# Fitting a minibinder to an SRPBCC family protein

The binder covers a mixed surface on this SRPBCC family protein, where strands, helices and loops bring aromatic side chains together with polar and charged ones. It is 64 residues long and meets the target mainly through its first helix.

Target sequence: MNYRFENGKHAQLTIDLEIAAAKSEIWKLLATTEGITQWFPELHADNLPEAGMLTFKTENGQEEMTLLEYVEGAILSFKWGSGRVSFMLKELESAKTLIHFKEQLPYDFTGLSKDLAGWMMQLERLRTIAEKRAFTLDKDTFRKYIEEIETSLSERVI

Starting binder: NKKPKSPNDFYQLMVIRIQIEIAELELKKAINSGASKEKIERIEKELKDLKKLYEDTYIAYLNS

Here is the predicted structure of the unmutated complex.
Amino acid sequence: MNYRFENGKHAQLTIDLEIAAAKSEIWKLLATTEGITQWFPELHADNLPEAGMLTFKTENGQEEMTLLEYVEGAILSFKWGSGRVSFMLKELESAKTLIHFKEQLPYDFTGLSKDLAGWMMQLERLRTIAEKRAFTLDKDTFRKYIEEIETSLSERVI
Amino acid sequence: NKKPKSPNDFYQLMVIRIQIEIAELELKKAINSGASKEKIERIEKELKDLKKLYEDTYIAYLNS
């Protein structure tokens, strides 16, 4: 997957992801609970934008994630702990969509590199669900992403 | 004195769940490829430890 990492005011991960699916189908996978739980089981997206938040839920508890930006069919951004994530959709063709994903985390975020790498894994799952393919996941891929991000973090100039 | 609870600690659950999913797939692959009993048992123990870590991390978050 194509990604860029930048050491700025915050740690920033940017991913441009081409998906062989219609923009409206991908939007349902982002902006509804029925959709988002297919690729990110803990996330709930009920009554957007009116609810003003998404929810991270487990059997035993939940955290509210304030909605930061919402443009129907195009932009979804919300809080992620002390950081944030955003999705911007662009139709390339009738059944081909570009997702521009961004995650911004303060450098004291718990498990920073693992969280960023975790989002990369979740986005690959989103693509496989949207393209109706079997998803595969392996320790080597996750470890590789963590190591690459940690190397980039170590190049930070304060 | 205890450090204040960080809202970011809750999001570690995403990472632990990904690790659990990886271990489940590795276990399935090991069984399907006829891997040694010792390898399968190591993956099963890892999976059990990760599931306990998920529960312990959540409990620690609630109590902090």
């Amino acid at each position: 997957m194509n990604y860029r990492f930048e050491n700025g005011k915050h740690a920033q991960l940017t991913i441009d992801l081409e998906i062989a699916a219609a923009k409206s189908e991908i939007w349902k996978l982002l902006a509804t609970t029925e959709g988002i739980t297919q690729w990110f089981p803990e996330l709930h997206a009920d009554n957007l934008p009116e609810a003003g938040m998404l929810t991270f839920k487990t059997e035993n508890g939940q955290e509210e994630m304030t909605l930061l930006e919402y443009v129907e069919g195009a932009i979804l951004s919300f809080k992620w702990g002390s950081g944030r994530v955003s999705f911007m959709l662009k139709e390339l063709e009738s059944a081909k969509t570009l997702i521009h994903f961004k995650e911004q985390l303060p450098y004291d975020f718990t498990g920073l590199s693992k969280d960023l790498a975790g989002w990369m894994m979740q986005l690959e799952r989103l693509r496989t669900i949207a393209e109706k393919r079997a998803f595969t996941l392996d320790k080597d891929t996750f470890r590789k992403y963590i190591e690459e991000i940690e190397t980039s973090l170590s190049e930070r100039v304060i | 004195n205890k450090k204040p609870k960080s809202p970011n600690d809750f999001y570690q659950l995403m990472v632990i769940r990904i690790q659990i999913e990886i271990a489940e797939l590795e276990l399935k692959k090991a069984i399907n490829s006829g891997a040694s009993k010792e390898k399968i048992e190591r993956i099963e123990k890892e999976l059990k430890d990760l599931k306990k870590l998920y529960e312990d991390t959540y409990i620690a978050y609630l109590n902090s």

Every structure and outcome here comes from computation, not from measurement. Each mutant is built on and compared with the current lead, initially the starting binder. Mutations are always in the binder.

## The middle and ends of the first helix

What does Met14→Asn + Glu21→Trp do?

Prediction: a large loss. Met14 nestles among the target's Phe40, Phe56, Trp80 and Trp119, while asparagine keeps the phenylalanine contacts and hydrogen-bonds to target Gln122. Trp21 replaces a salt bridge to target Arg125 with packing. Poorer hydrophobic burial and the missing charge pair could both contribute.

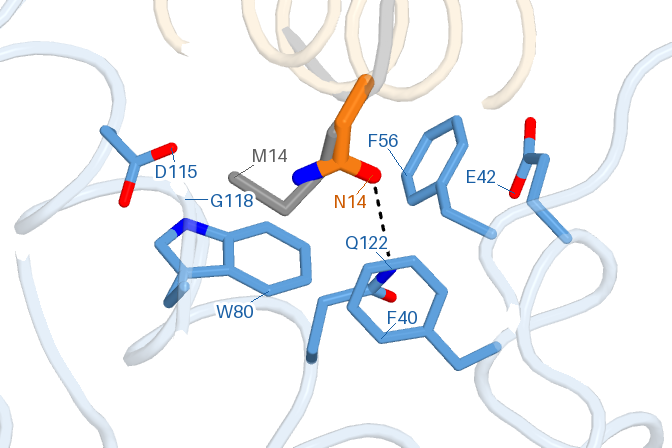
Met14→Asn near target Phe40, Phe56 and Gln122, with the old side chain gray, the new one orange and target residues blue. Only one of the repeated predictions is pictured each time, with dashes for its possible hydrogen bonds; the description keeps to bonds found in a majority of the models.

How does Asn8→Tyr + Ile22→Asn fare?

Prediction: computed binding goes down sharply. Asn8 hydrogen-bonds to target Ser82, and Ile22 rests against target Leu137 and Phe142. The mutant cannot be placed reliably, perhaps because both ends of the helix are disturbed together.

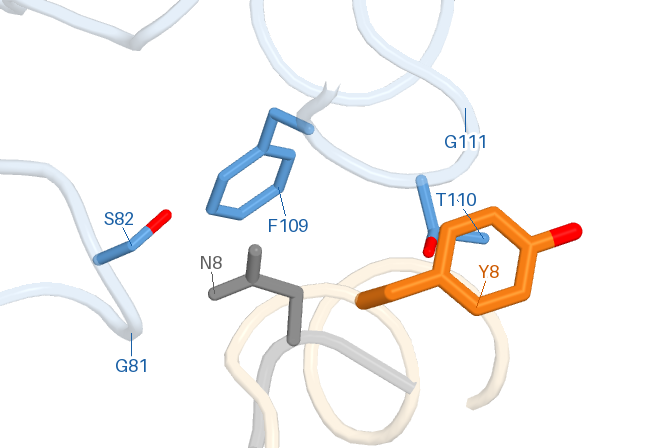
Asn8→Tyr, overlaid on the lead's pose, near target Ser82 and Phe109.

## The rim and the aromatic core

What about Ser6→Asn + Tyr58→Leu?

Prediction: a gain, making this the current lead. Either residue at position 6 only grazes target Thr110. Tyr58 hydrogen-bonds to the target backbone at Asn60 and Gly61, whereas leucine just brushes that region. These contacts do not explain the improvement.

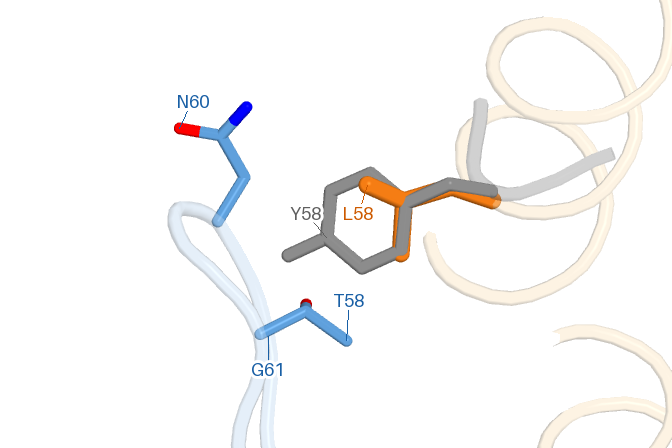
Tyr58→Leu beside target Thr58, Asn60 and Gly61.

What follows from Met14→Arg + Glu26→Gln?

Prediction: the effect is strongly negative. Arg14 forms a salt bridge with target Glu42, but leaves both target tryptophans and approaches the target's positive Arg125. Gln26 keeps the contact with target Lys139. A charge in methionine's oily seat is the likelier problem, though neither mutation is tested alone.

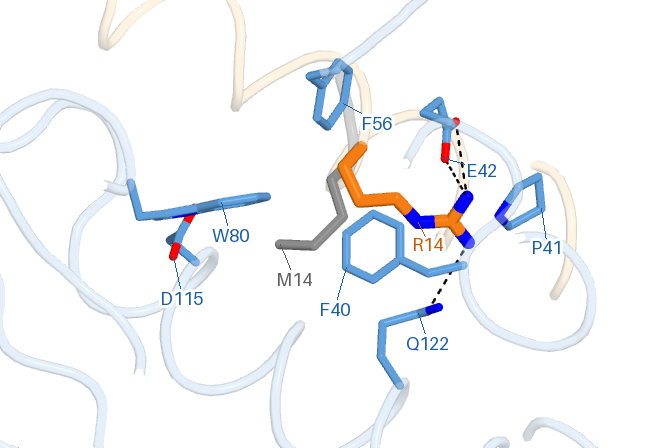
Met14→Arg among target Phe40, Glu42, Trp80 and Gln122.

How does Ile18→Tyr + Leu58→His compare?

Prediction: inferior by the score. Ile18 lies against target Gly118. Tyrosine gives up that contact and hydrogen-bonds to target Gln122 and Arg125, while His58 bonds to target Thr58. Binder Met14 loses target Phe56, and binder Glu46 loses its salt bridge to target Lys139, so the new bonds may come at the expense of fit.

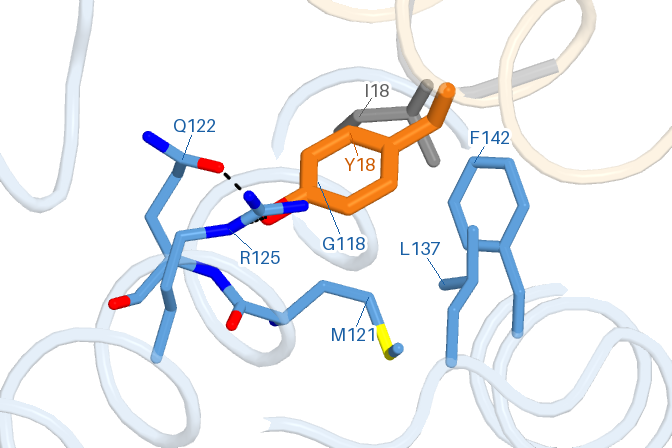
Ile18→Tyr with target Gly118, Gln122, Arg125 and Phe142.

## Along the target's strands

What happens with Asn6→Thr + Phe10→Met?

Prediction: essentially no change, and the lead stays. Methionine covers the same target residues as phenylalanine (Phe56 and Gly61 through Glu63), suggesting that a ring is optional here. Thr6 makes no lasting contact, and binder Asp9 loses its hydrogen bond to target Thr110.

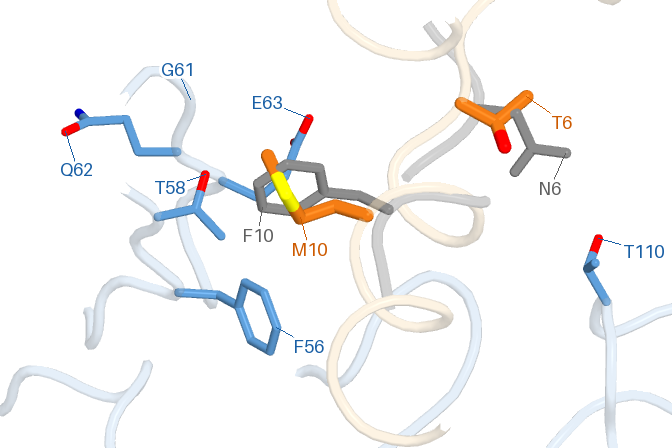
Asn6→Thr + Phe10→Met with target Phe56, Glu63 and Thr110.

Does Leu13→Phe + Tyr61→Phe make a difference?

Prediction: computed binding holds level. Phe13 keeps leucine's contact with target Phe56 and also reaches target Thr58. Lacking a hydroxyl, Phe61 loses the hydrogen bond to target Glu63. The changes may cancel, or both may be minor, and neither is kept.

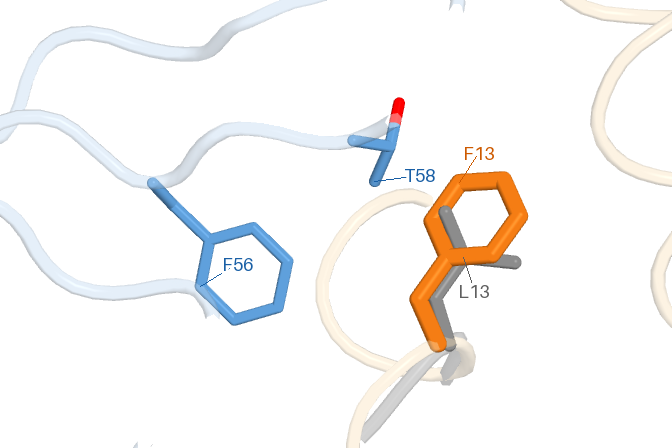
Leu13→Phe beside target Phe56 and Thr58.

## Charged patches and neighboring loops

Where does Ile22→Leu + Glu26→Arg land?

Prediction: a loss. In the lead, both positions touch target Lys139. The mutant sits differently, with Leu22 against target Phe56 and Met65, and Arg26 paired with target Glu63. Reversing a charge beside a lysine could encourage that move, as could the altered branching at position 22.

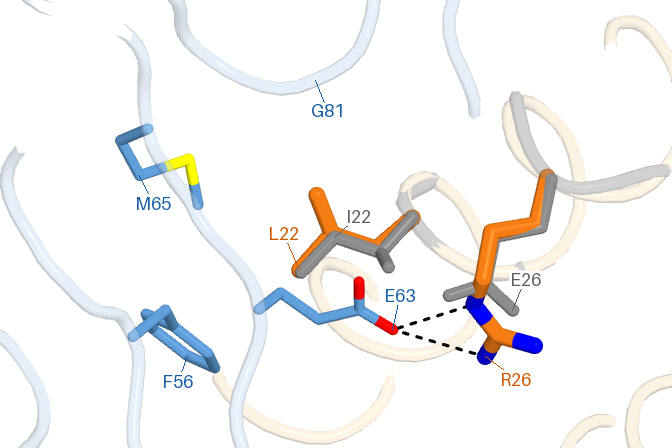
Ile22→Leu + Glu26→Arg near target Phe56, Glu63 and Met65, with the lead overlaid on the mutant's pose.

What does Arg17→Thr + Glu26→Gln bring?

Prediction: computed binding goes down. Arg17 makes a salt bridge to target Glu42 and a hydrogen bond to target Gln122, though it lies near the target's like-charged Arg125. The mutant shifts, putting Thr17 on target Gly111 and bonding Gln26 to target Glu63. The original charges may help position the helix.

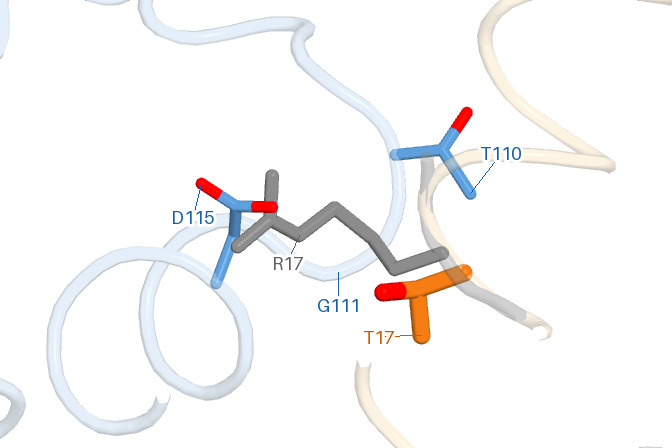
Arg17→Thr near target Thr110, Gly111 and Asp115, with the lead overlaid on the mutant's pose.

And Asn8→Ser + Phe10→Gly?

Prediction: the effect is negative. Ser8 hydrogen-bonds to the target at Thr110 instead of Ser82, and Gly10 surrenders nearly all of phenylalanine's packing on the strands. Glycine also tends to loosen helices, which may add to the cost.

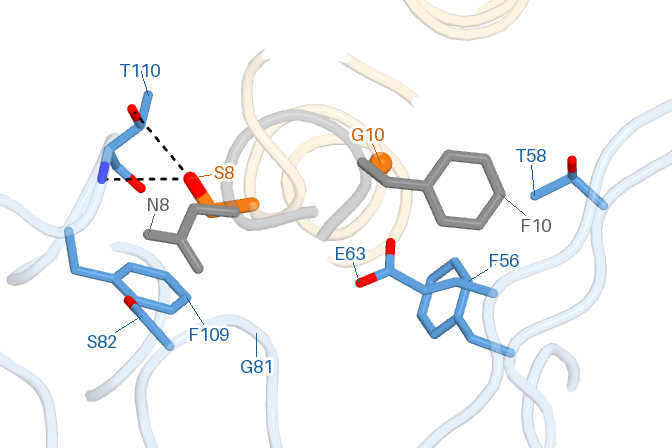
Asn8→Ser + Phe10→Gly with target Phe56, Ser82 and Thr110.

How does Phe10→Arg + Leu62→Phe perform?

Prediction: about even with the lead, which stays. Arg10 exchanges broad packing for a salt bridge to target Glu63. Where Leu62 only skims target Asn60, phenylalanine also covers target Phe56, Thr58 and Gly61, possibly making up for the ring removed at position 10.

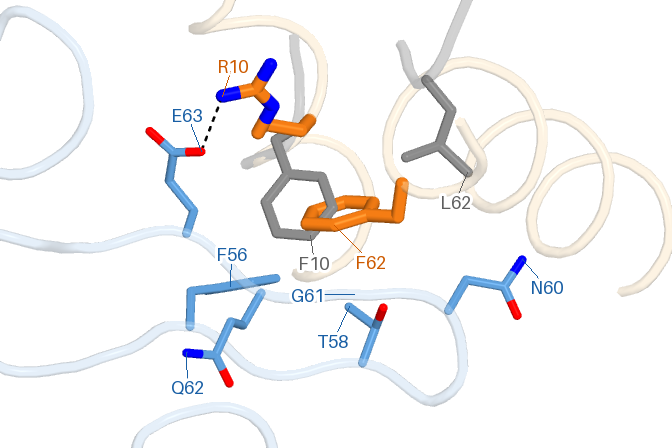
Phe10→Arg + Leu62→Phe with target Phe56, Asn60 and Glu63.

What comes of Arg17→Met + Glu26→Met?

Prediction: inferior to the lead by the score. The binder changes pose, with Met17 against target Gly111 and Lys114, and Met26 grazing target Glu63. Neutral methionines cannot complement the charges of the former target partners, Glu42 and Lys139, which may explain the move.

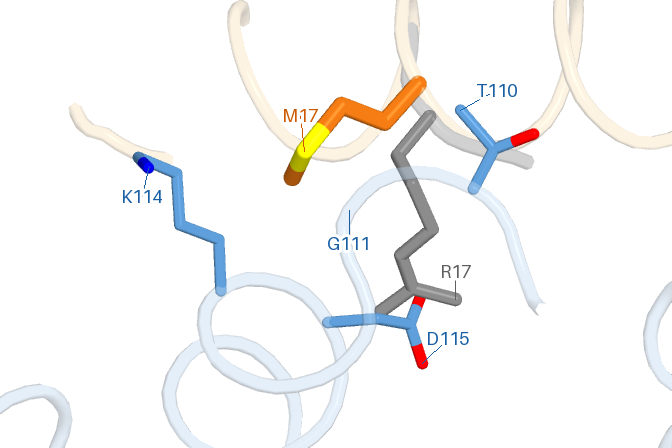
Arg17→Met near target Gly111 and Lys114, with the lead overlaid on the mutant's pose.

What is the effect of Phe10→Asn + Glu21→Trp?

Prediction: a large loss. The mutations remove a ring from the target's strands and an acid from beside target Arg125, and no dependable pose emerges. Both mutants carrying Trp21 fall far, which casts suspicion on it without isolating it.

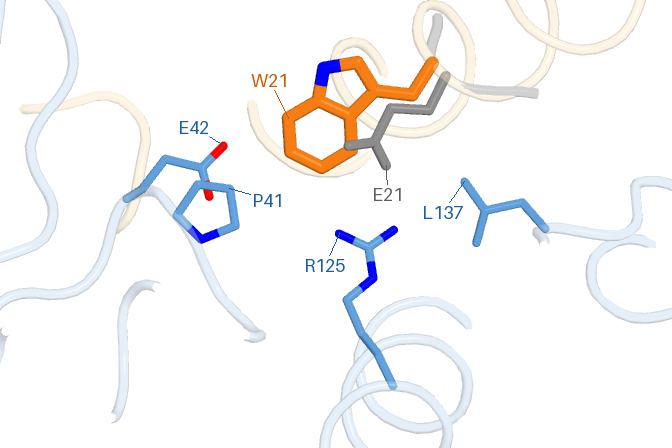
Glu21→Trp, overlaid on the lead's pose, near target Arg125 and Leu137.

## The early turns of the first helix

How about Pro7→Leu + Arg17→Leu?

Prediction: no appreciable change, so the lead stands. Leu7 loses proline's contact with target Gly81, and Leu17 lies against target Gly111 and Lys114 instead of arginine's partners. The salt bridge to target Glu42 therefore seems dispensable, at least in this pairing.

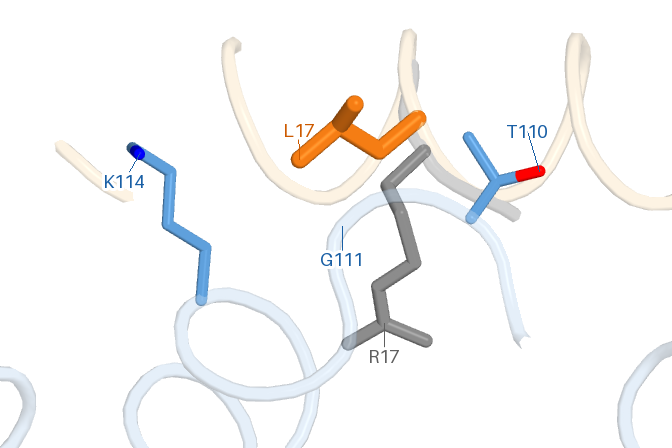
Arg17→Leu near target Gly111 and Lys114, with the lead overlaid on the mutant's pose.

Does Tyr11→Phe + Leu58→Phe shift the balance?

Prediction: the effect is neutral, and neither mutation is kept. Phe11 retains tyrosine's packing against target Phe56, Met65, Trp80 and Gly81, suggesting that the hydroxyl adds little. Phe58 meets target Asn60 and Gly61 more fully than leucine does, without evident benefit.

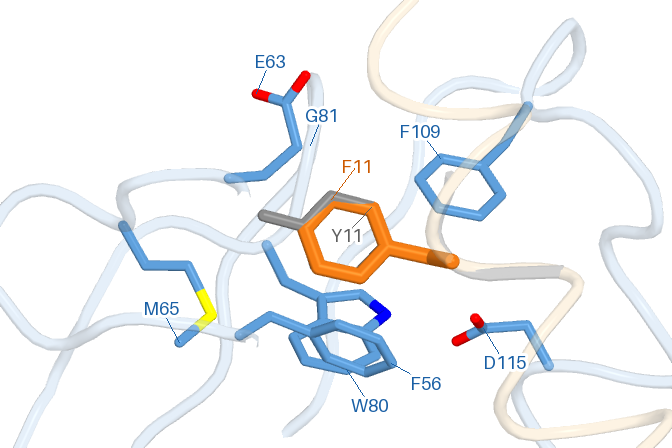
Tyr11→Phe among target Phe56, Met65 and Trp80.

What does Asp9→Leu + Val15→Pro do?

Prediction: computed binding goes up, and this becomes the current lead. Leu9 replaces a hydrogen bond to target Thr110 with a glancing touch, while Pro15 rests on target Lys114 as valine does. Binder Tyr11 gains contact with target Glu63, and binder Met14 loses target Trp80. Proline often bends helices and might adjust the fit, but the contacts offer no clear explanation.

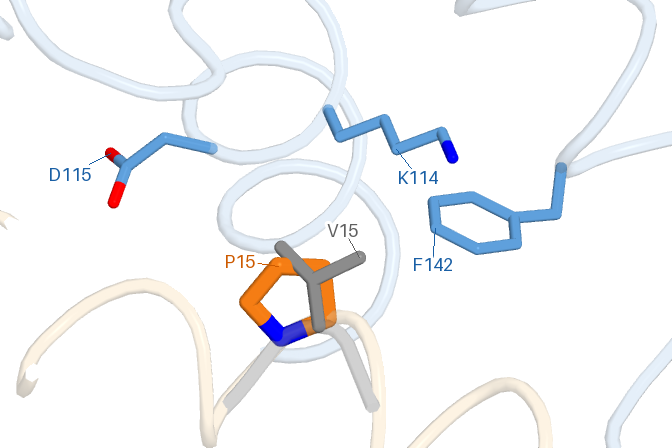
Val15→Pro with target Lys114, Asp115 and Phe142.

## What this surface wants

The best design carries Ser6→Asn + Asp9→Leu + Val15→Pro + Tyr58→Leu, a large predicted gain over the start, and its interface is modelled with confidence.

Final binder: NKKPKNPNLFYQLMPIRIQIEIAELELKKAINSGASKEKIERIEKELKDLKKLYEDTLIAYLNS

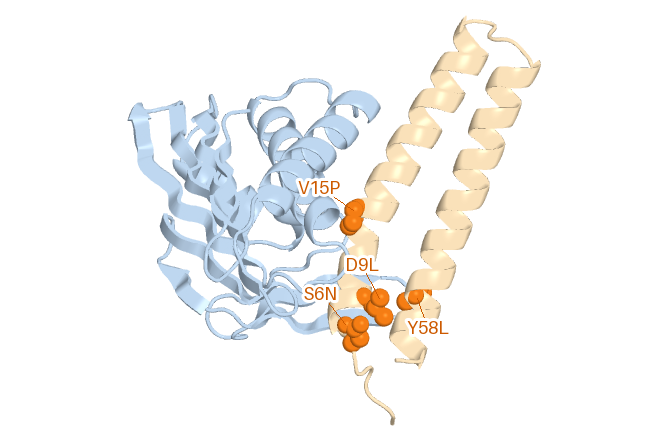
The whole final complex, with the target pale blue, the binder pale orange and side chains that differ from the start as orange spheres.

The predictions favor a helix with a hydrophobic face: an aromatic ring at binder position 11, methionine at 14 among the target's aromatics, and isoleucines at 18 and 22 toward target Phe142. Position 10 appears to need a substantial side chain, though not necessarily a ring. Around that face, they favor Asn8 by target Ser82, Glu21 by target Arg125 and Glu26 by target Lys139. Leu9 with Pro15, and Asn6 with Leu58, are favored as pairs.

Because every mutant changes two residues, single-position preferences remain inferences. The predictions argue against asparagine or arginine at 14, tryptophan at 21, glycine or asparagine at 10, and replacing Glu26 together with Arg17 or Ile22. Overall, they favor preserving the helix's fit and placement over simply adding hydrogen bonds.